Client: This site on a gammaproteobacterial acylphosphatase mixes aromatic rings, arginines and exposed loop backbone. How does a minibinder cover the greasy parts while satisfying the polar ones?

The target is: MPKMCVHYIIGGYVQGVWYRSATQQEAKKLKLTGWVKNVENGNVEVLACGEQQQIIQFEKWLKQGPTLARVKSVTSKKLAWQELEDFIIMY

The starting binder is: RLSKEELERLVESIRRPGRILQRAIDAMAKAGVSRRTVRAVDEAVARLVRAFGRVVERLRAEQ

Predicted structure:
């Protein structure tokens, strides 16, 4: 079973544009678990866990983001699988 | 029907208040407002911003 976790750092015009809430919606649609939060430097940080195929689709979405966002960079790091129950917004 | 330039001005006019509201939500969290309340406010703002996003998408499709 190719389940995995990936940690993302999203840069650009990504805070104040709905990115966290939209990320949660997309992750839940793809049956991914994890979390999303704003970082004080203006970036958004994401942990996404699930099946490899769904992670691939999620990553494509992260590079686009919601309509009002302007994503300039997406940096990722693969991590070992973690058992999580939900996808939440961290404040 | 809006020009490409008018659409970009609309997007910028929505982004500005979005940043202000985001700062207010973050300040509420720092002030110790409960996690449940902060989330509820964030979700309400998010619904409004999403509605604006749908309008922008429709207007872009008309070009």
């Amino acid at each position: 079973m190719p389940k995995m976790c990936v940690h993302y750092i999203i840069g650009g015009y990504v805070q104040g544009v709905w990115y966290r809430s939209a990320t949660q919606q997309e992750a839940k649609k793809l049956k991914l678990t994890g979390w999303v939060k704003n970082v004080e430097n203006g970036n958004v940080e994401v942990l996404a866990c699930g099946e490899q195929q769904q992670i691939i689709q999620f990553e494509k979405w992260l590079k686009q983001g919601p309509t009002l966002a302007r994503v300039k960079s997406v940096t990722s790091k693969k991590l070992a699988w973690q058992e999580l129950e939900d996808f939440i917004i961290m404040y | 029907r809006l020009s490409k330039e008018e659409l970009e001005r609309l997007v910028e006019s929505i982004r500005r208040p979005g940043r202000i509201l985001q700062r207010a939500i973050d300040a509420m969290a720092k002030a110790g407002v409960s996690r449940r309340t902060v989330r509820a406010v964030d979700e309400a703002v998010a619904r409004l911003v999403r509605a604006f996003g749908r309008v922008v998408e429709r207007l872009r499709a008309e070009q």

Consultant: The structures and outcomes here all come from computer prediction, with nothing measured in a lab. Each trial mutates the best binder so far, the baseline, and is compared with it.

Client: Binder V56, in helix 2, rests against target T67. How does V56Q change affinity?

Consultant: It is predicted to lower it. The model cannot place this binder reliably, so there are no contacts to explain why.

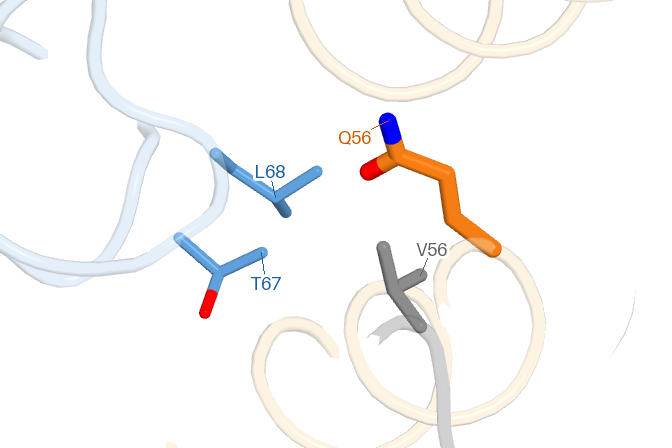
V56Q beside target T67 and L68, with the old side chain gray, the new one orange and target residues blue. Only one of the repeated predictions is pictured each time, with dashes for its possible hydrogen bonds; the text follows the consensus of the predictions, so the two can differ.

Client: Binder R50, in helix 2, grazes target Q25. Would skipping R50A mean missing a better binder?

Consultant: No, predicted binding is about the same, and the baseline stays. Alanine makes no lasting contact, suggesting that touch matters little.

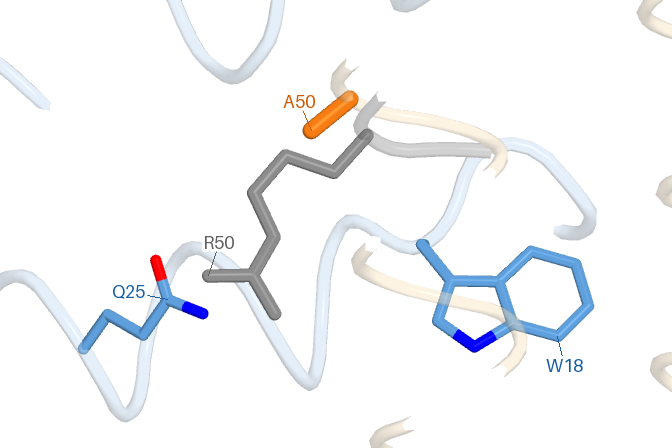
R50A with target W18 and Q25.

Client: Binder V11, in helix 1, just reaches target L68. Would V11W help or hurt?

Consultant: Neither, in the prediction. Tryptophan lies against target Y13, L68 and R70 and hydrogen-bonds to the L68 backbone. However, binder I14 and R15 lose contacts with that leucine, perhaps cancelling the gain.

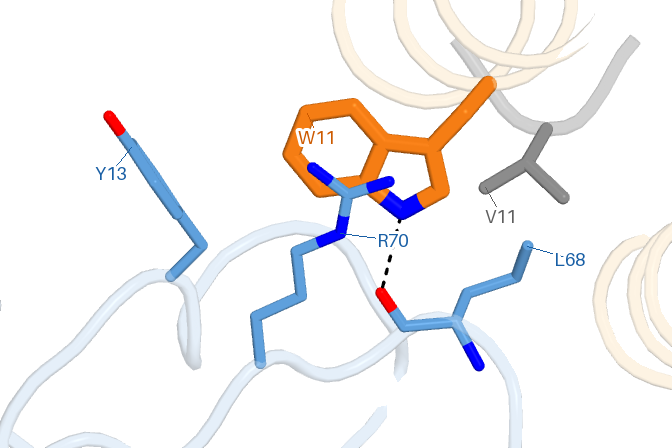
V11W with target Y13, L68 and R70.

Client: Binder R47, in helix 2, has no stable target contact. What does R47F do to affinity?

Consultant: It is expected to leave it unchanged. Phenylalanine finds no partner either, which probably explains why.

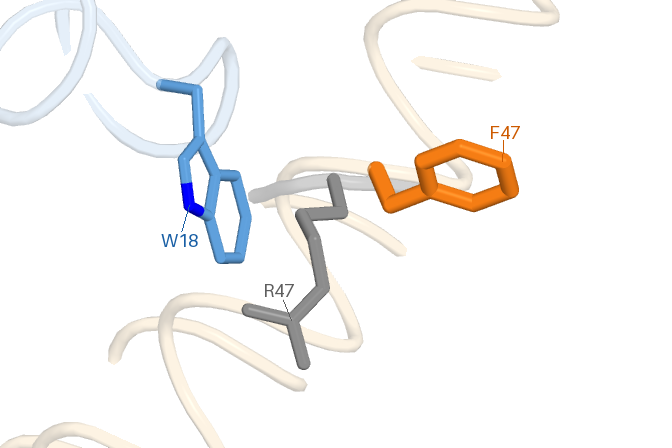
R47F with target W18.

Client: Binder V49, in helix 2, sits against target W18. Would I miss anything by dropping V49F?

Consultant: Yes, it is predicted to bind better and becomes the baseline. Phenylalanine touches both target W18 and L68, so the larger ring probably helps by bridging hydrophobic residues on separate loops.

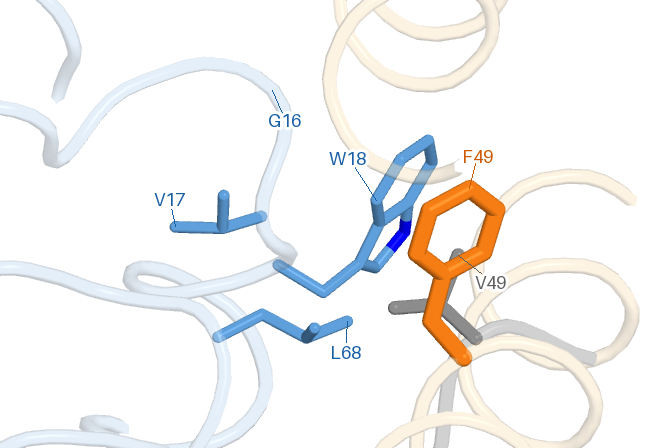
V49F with target G16, V17, W18 and L68.

Client: Binder Q22, in helix 1, lies against target G16 and W18. Would Q22E help or hurt?

Consultant: Help, by prediction, so it joins V49F in the baseline. Glutamate keeps that packing and hydrogen-bonds to target N38 and the G16 and W18 backbone. A carboxylate plausibly suits the loop's backbone NH groups, though new packing nearby, such as binder I25 against target W18, may contribute.

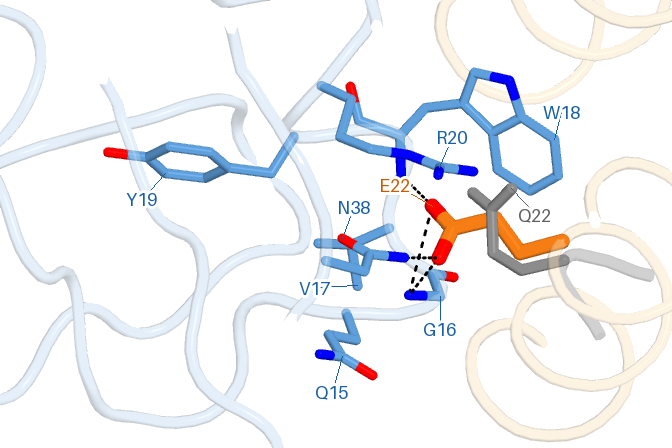
Q22E with target G16, W18, R20 and N38.

Client: Binder R19, in helix 1, brushes target Q15 and G16. How does R19E change affinity?

Consultant: Predicted affinity falls. Glutamate brushes the same residues, while binder I14 loses its packing against target L68. The charge reversal may matter, but the contacts give no clear explanation.

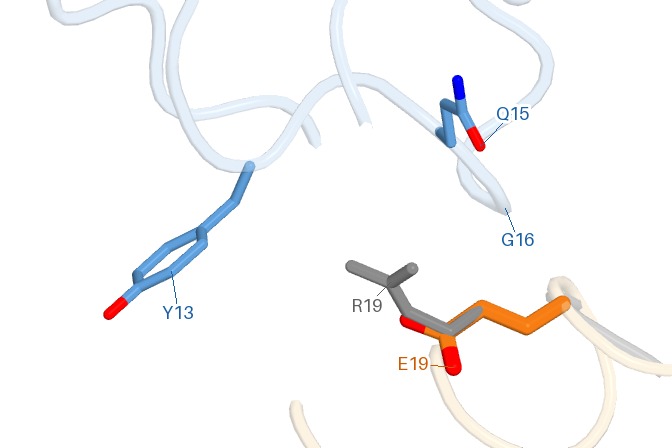
R19E with target Y13, Q15 and G16.

Client: In helix 1, binder E12 has no regular target partner, and A29 touches target Y91. Is E12Y/A29S worth keeping?

Consultant: No, modelled binding declines. Tyrosine finds no partner, and serine still meets target Y91. A hydroxyl may suit that ring less well, but neither mutation can be blamed separately.

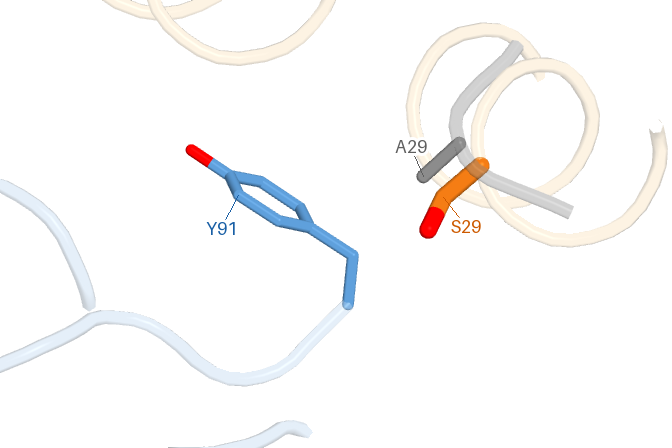
A29S with target Y91.

Client: Binder R50 still skims target Q25. Would R50T help or hurt?

Consultant: Hurt, according to the model. Threonine loses that touch, but so did alanine, harmlessly, on an earlier baseline. Threonine's branched side chain may simply fit a helix poorly.

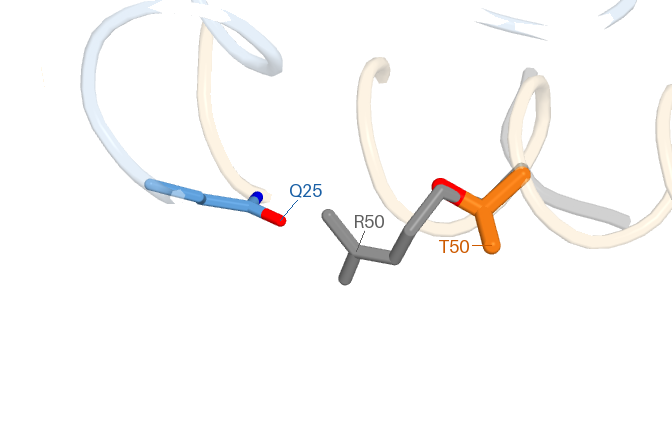
R50T with target Q25.

Client: Binder A46, in helix 2, nestles against target W18. How does A46I affect affinity?

Consultant: It is predicted to lower it sharply. No reliable bound arrangement emerges. My inference is that the space beside the tryptophan takes a methyl group but cannot accommodate isoleucine.

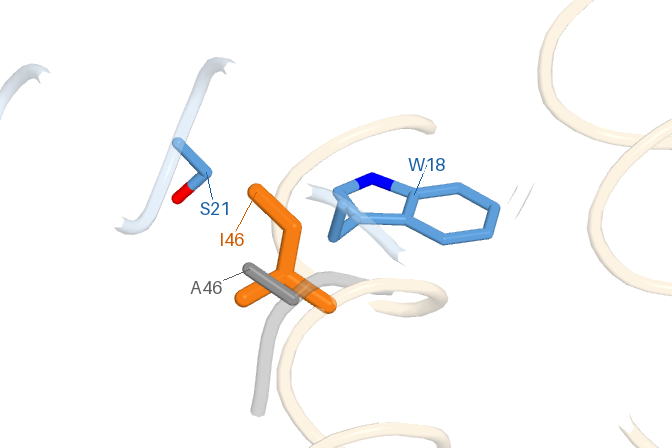
A46I with target W18 and S21.

Client: Binder D26, in helix 1, forms a salt bridge with target R20. Would omitting D26N cost me a better binder?

Consultant: No, computed binding weakens. Asparagine still hydrogen-bonds to target R20 and is about the same size, so the missing negative charge is the likely cause.

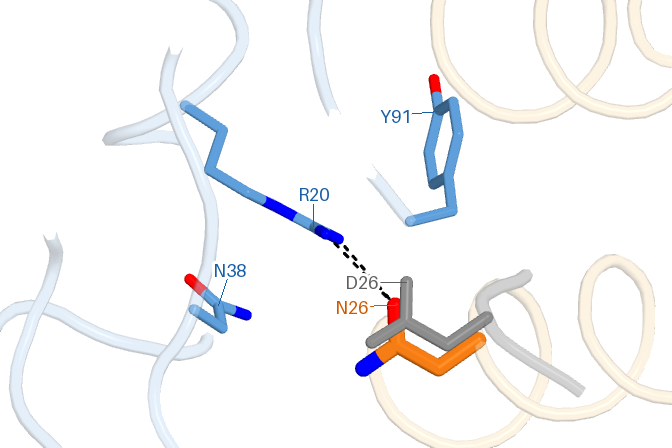
D26N with target R20, N38 and Y91.

Client: Binder V56 now contacts target T67 and L68. Does V56T help or hurt?

Consultant: It is expected to hurt. Threonine retains only target L68, and binder R60 loses its hydrogen bond to the target T67 backbone. Together with V56Q, this suggests the position prefers a nonpolar side chain.

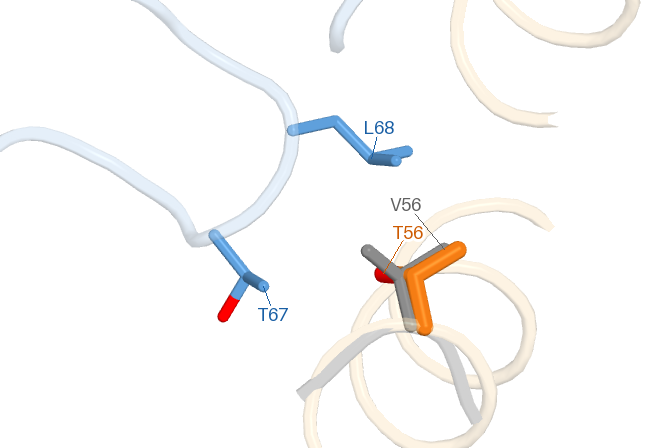
V56T with target T67 and L68.

Client: Binder D42, in helix 2, hydrogen-bonds to target W18 and Y91 and leans on the latter. How does D42H change affinity?

Consultant: Predicted affinity rises, and the baseline becomes Q22E/D42H/V49F. Histidine keeps a hydrogen bond to target Y91 and packs among W18, I89 and Y91. A polar ring probably suits this largely aromatic patch better than a carboxylate. Binder E22 also trades its bond to target N38 for a salt bridge with target R20.

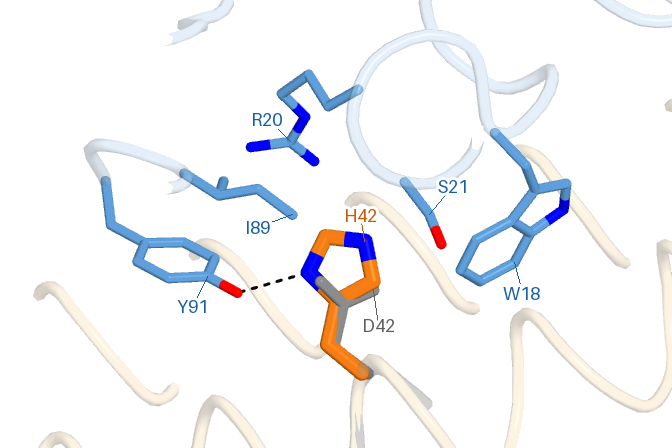
D42H with target W18, I89 and Y91.

Client: Binder E22 now engages the target's G16 and W18 backbone as well as R20. Would dropping E22D forfeit an improvement?

Consultant: No, it is predicted to bind less well. Aspartate retains target G16 and R20 and gains N38, but loses W18. The shorter side chain may hold its charge where the loop satisfies it less fully.

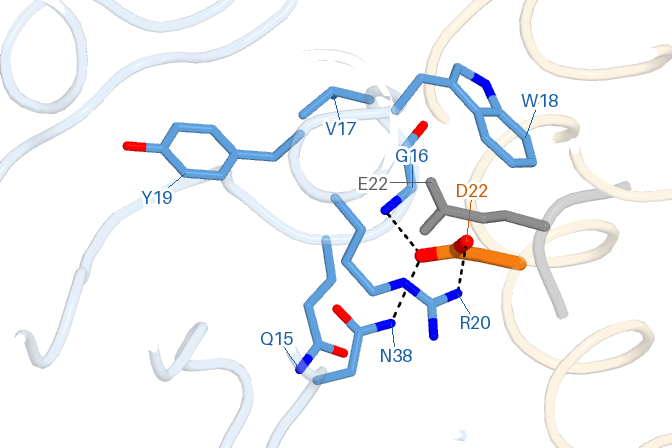
E22D with target G16, W18, R20 and N38.

Client: Binder E57, in helix 2, touches and hydrogen-bonds to target T67. Would E57Q help or hurt?

Consultant: Neither, really, as modelled. Glutamine only grazes target T67, so that hydrogen bond seems dispensable. The baseline keeps glutamate.

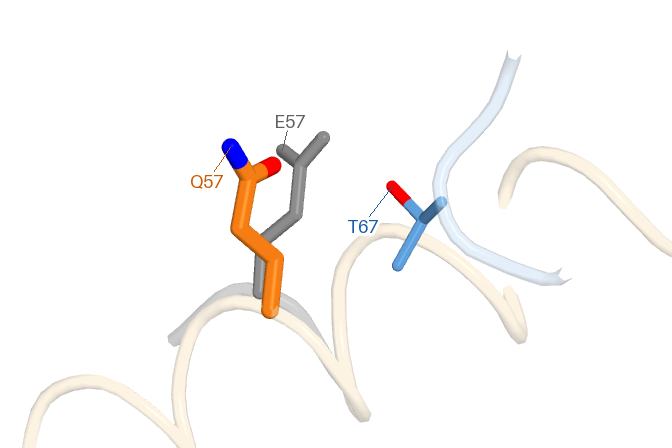
E57Q with target T67.

Client: Binder E22 holds target G16, W18 and R20, while binder H42 meets target W18, I89 and Y91. What does E22D/H42D do to affinity?

Consultant: Predicted affinity drops steeply. Binder D22 loses target W18, while binder D42 hydrogen-bonds to that tryptophan but packs only against target Y91. The fall exceeds that for E22D alone, supporting a contribution from the histidine ring.

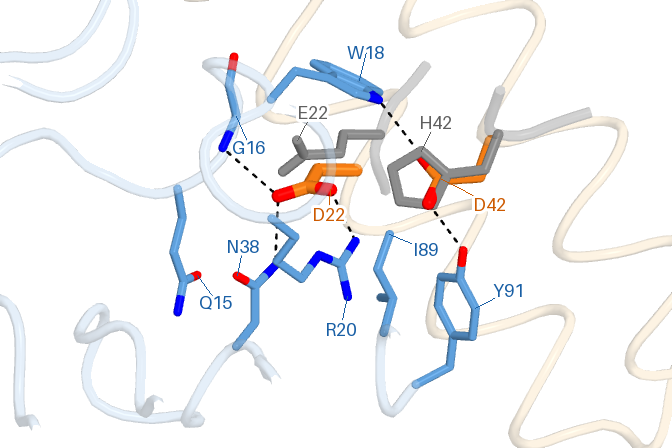
E22D/H42D with target G16, W18, R20, I89 and Y91.

Client: Binder D26 pairs with target R20, and binder H42 hydrogen-bonds to target Y91 within that aromatic patch. Should D26Q/H42Y stay on my panel?

Consultant: No, it is predicted to bind far worse. Glutamine gives up the salt bridge. Tyrosine spreads onto target R20 and S21, hydrogen-bonding to the S21 backbone instead of Y91. Broader contact apparently cannot replace the lost polar pairings, though the mutations' effects cannot be separated.

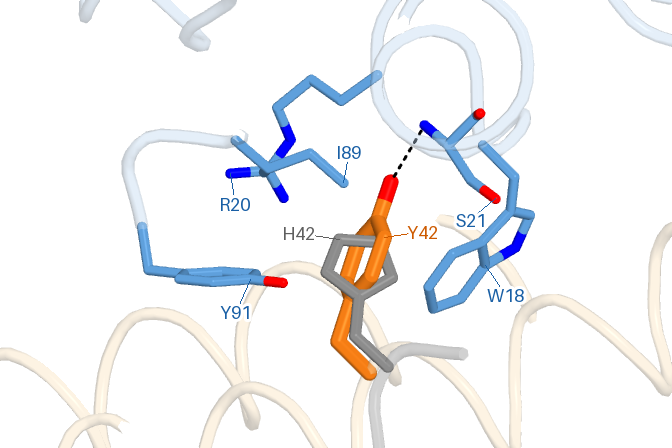
H42Y with target W18, R20, S21, I89 and Y91.

Client: Given binder E22's bonds to target G16, W18 and R20, would E22A help or hurt?

Consultant: Neither, in the prediction, so glutamate stays. Alanine makes only glancing contacts, but binder D26 gains a hydrogen bond to target N38, and binder K30 a salt bridge with target E40. These may compensate. Glutamate thus appears dispensable on this baseline, and a poorly placed carboxylate may cost more than having none.

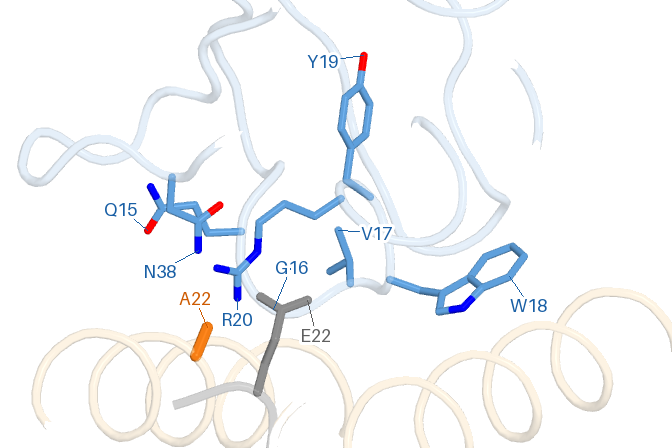
E22A with target G16, W18, R20 and N38.

Client: In helix 2, binder R39 hardly reaches target Y91, and binder G53 skims target T67. How does R39M/G53A change affinity?

Consultant: It is predicted to raise it, and both mutations enter the baseline. Alanine settles against target T67, methionine still only brushes target Y91, and binder R35 gains a hydrogen bond to the target I89 backbone. Alanine may fill a gap and steady the helix, but neither mutation can be credited alone.

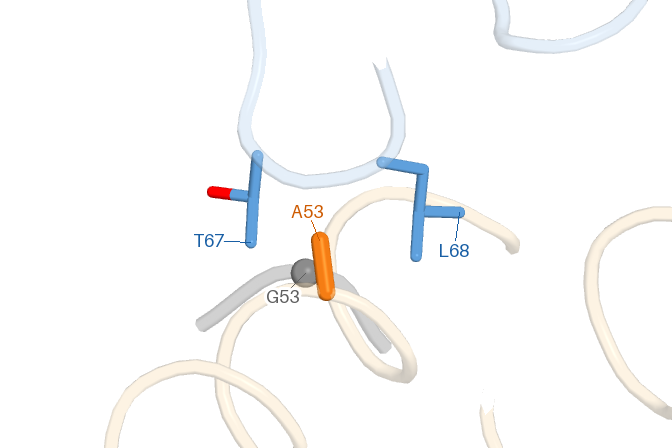
G53A with target T67 and L68.

Client: Which design comes out best overall?

Consultant: Q22E/R39M/D42H/V49F/G53A, which has a confidently modelled interface and is predicted to bind far better than the start.

Its sequence is: RLSKEELERLVESIRRPGRILERAIDAMAKAGVSRRTVMAVHEAVARLFRAFARVVERLRAEQ

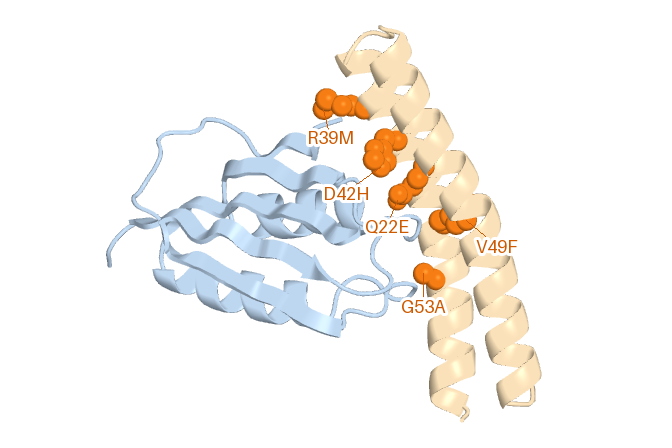
The final complex, with the target pale blue, the binder pale orange and side chains that differ from the start as orange spheres.

Client: What does this target want from a binder?

Consultant: The predictions favor a close hydrophobic fit around target W18, supplied by binder L21, I25, V45, a small A46 and an aromatic F49. They favor histidine at binder position 42, combining packing against target W18, I89 and Y91 with a hydrogen bond to the tyrosine. Beside target T67, they favor nonpolar binder V56, and A53 at least when accompanied by M39.

For polar contacts, they favor a negative charge at binder position 26, facing target R20. At binder position 22, glutamate reaches the target's loop backbone, although alanine does about as well.

On the binder, they argue against branched bulk at 46, polar residues at 56, aspartate at 22 or 42, neutralizing 26, glutamate at 19 and threonine at 50. Extra aromatic rings at 11 or 47 bring no predicted gain.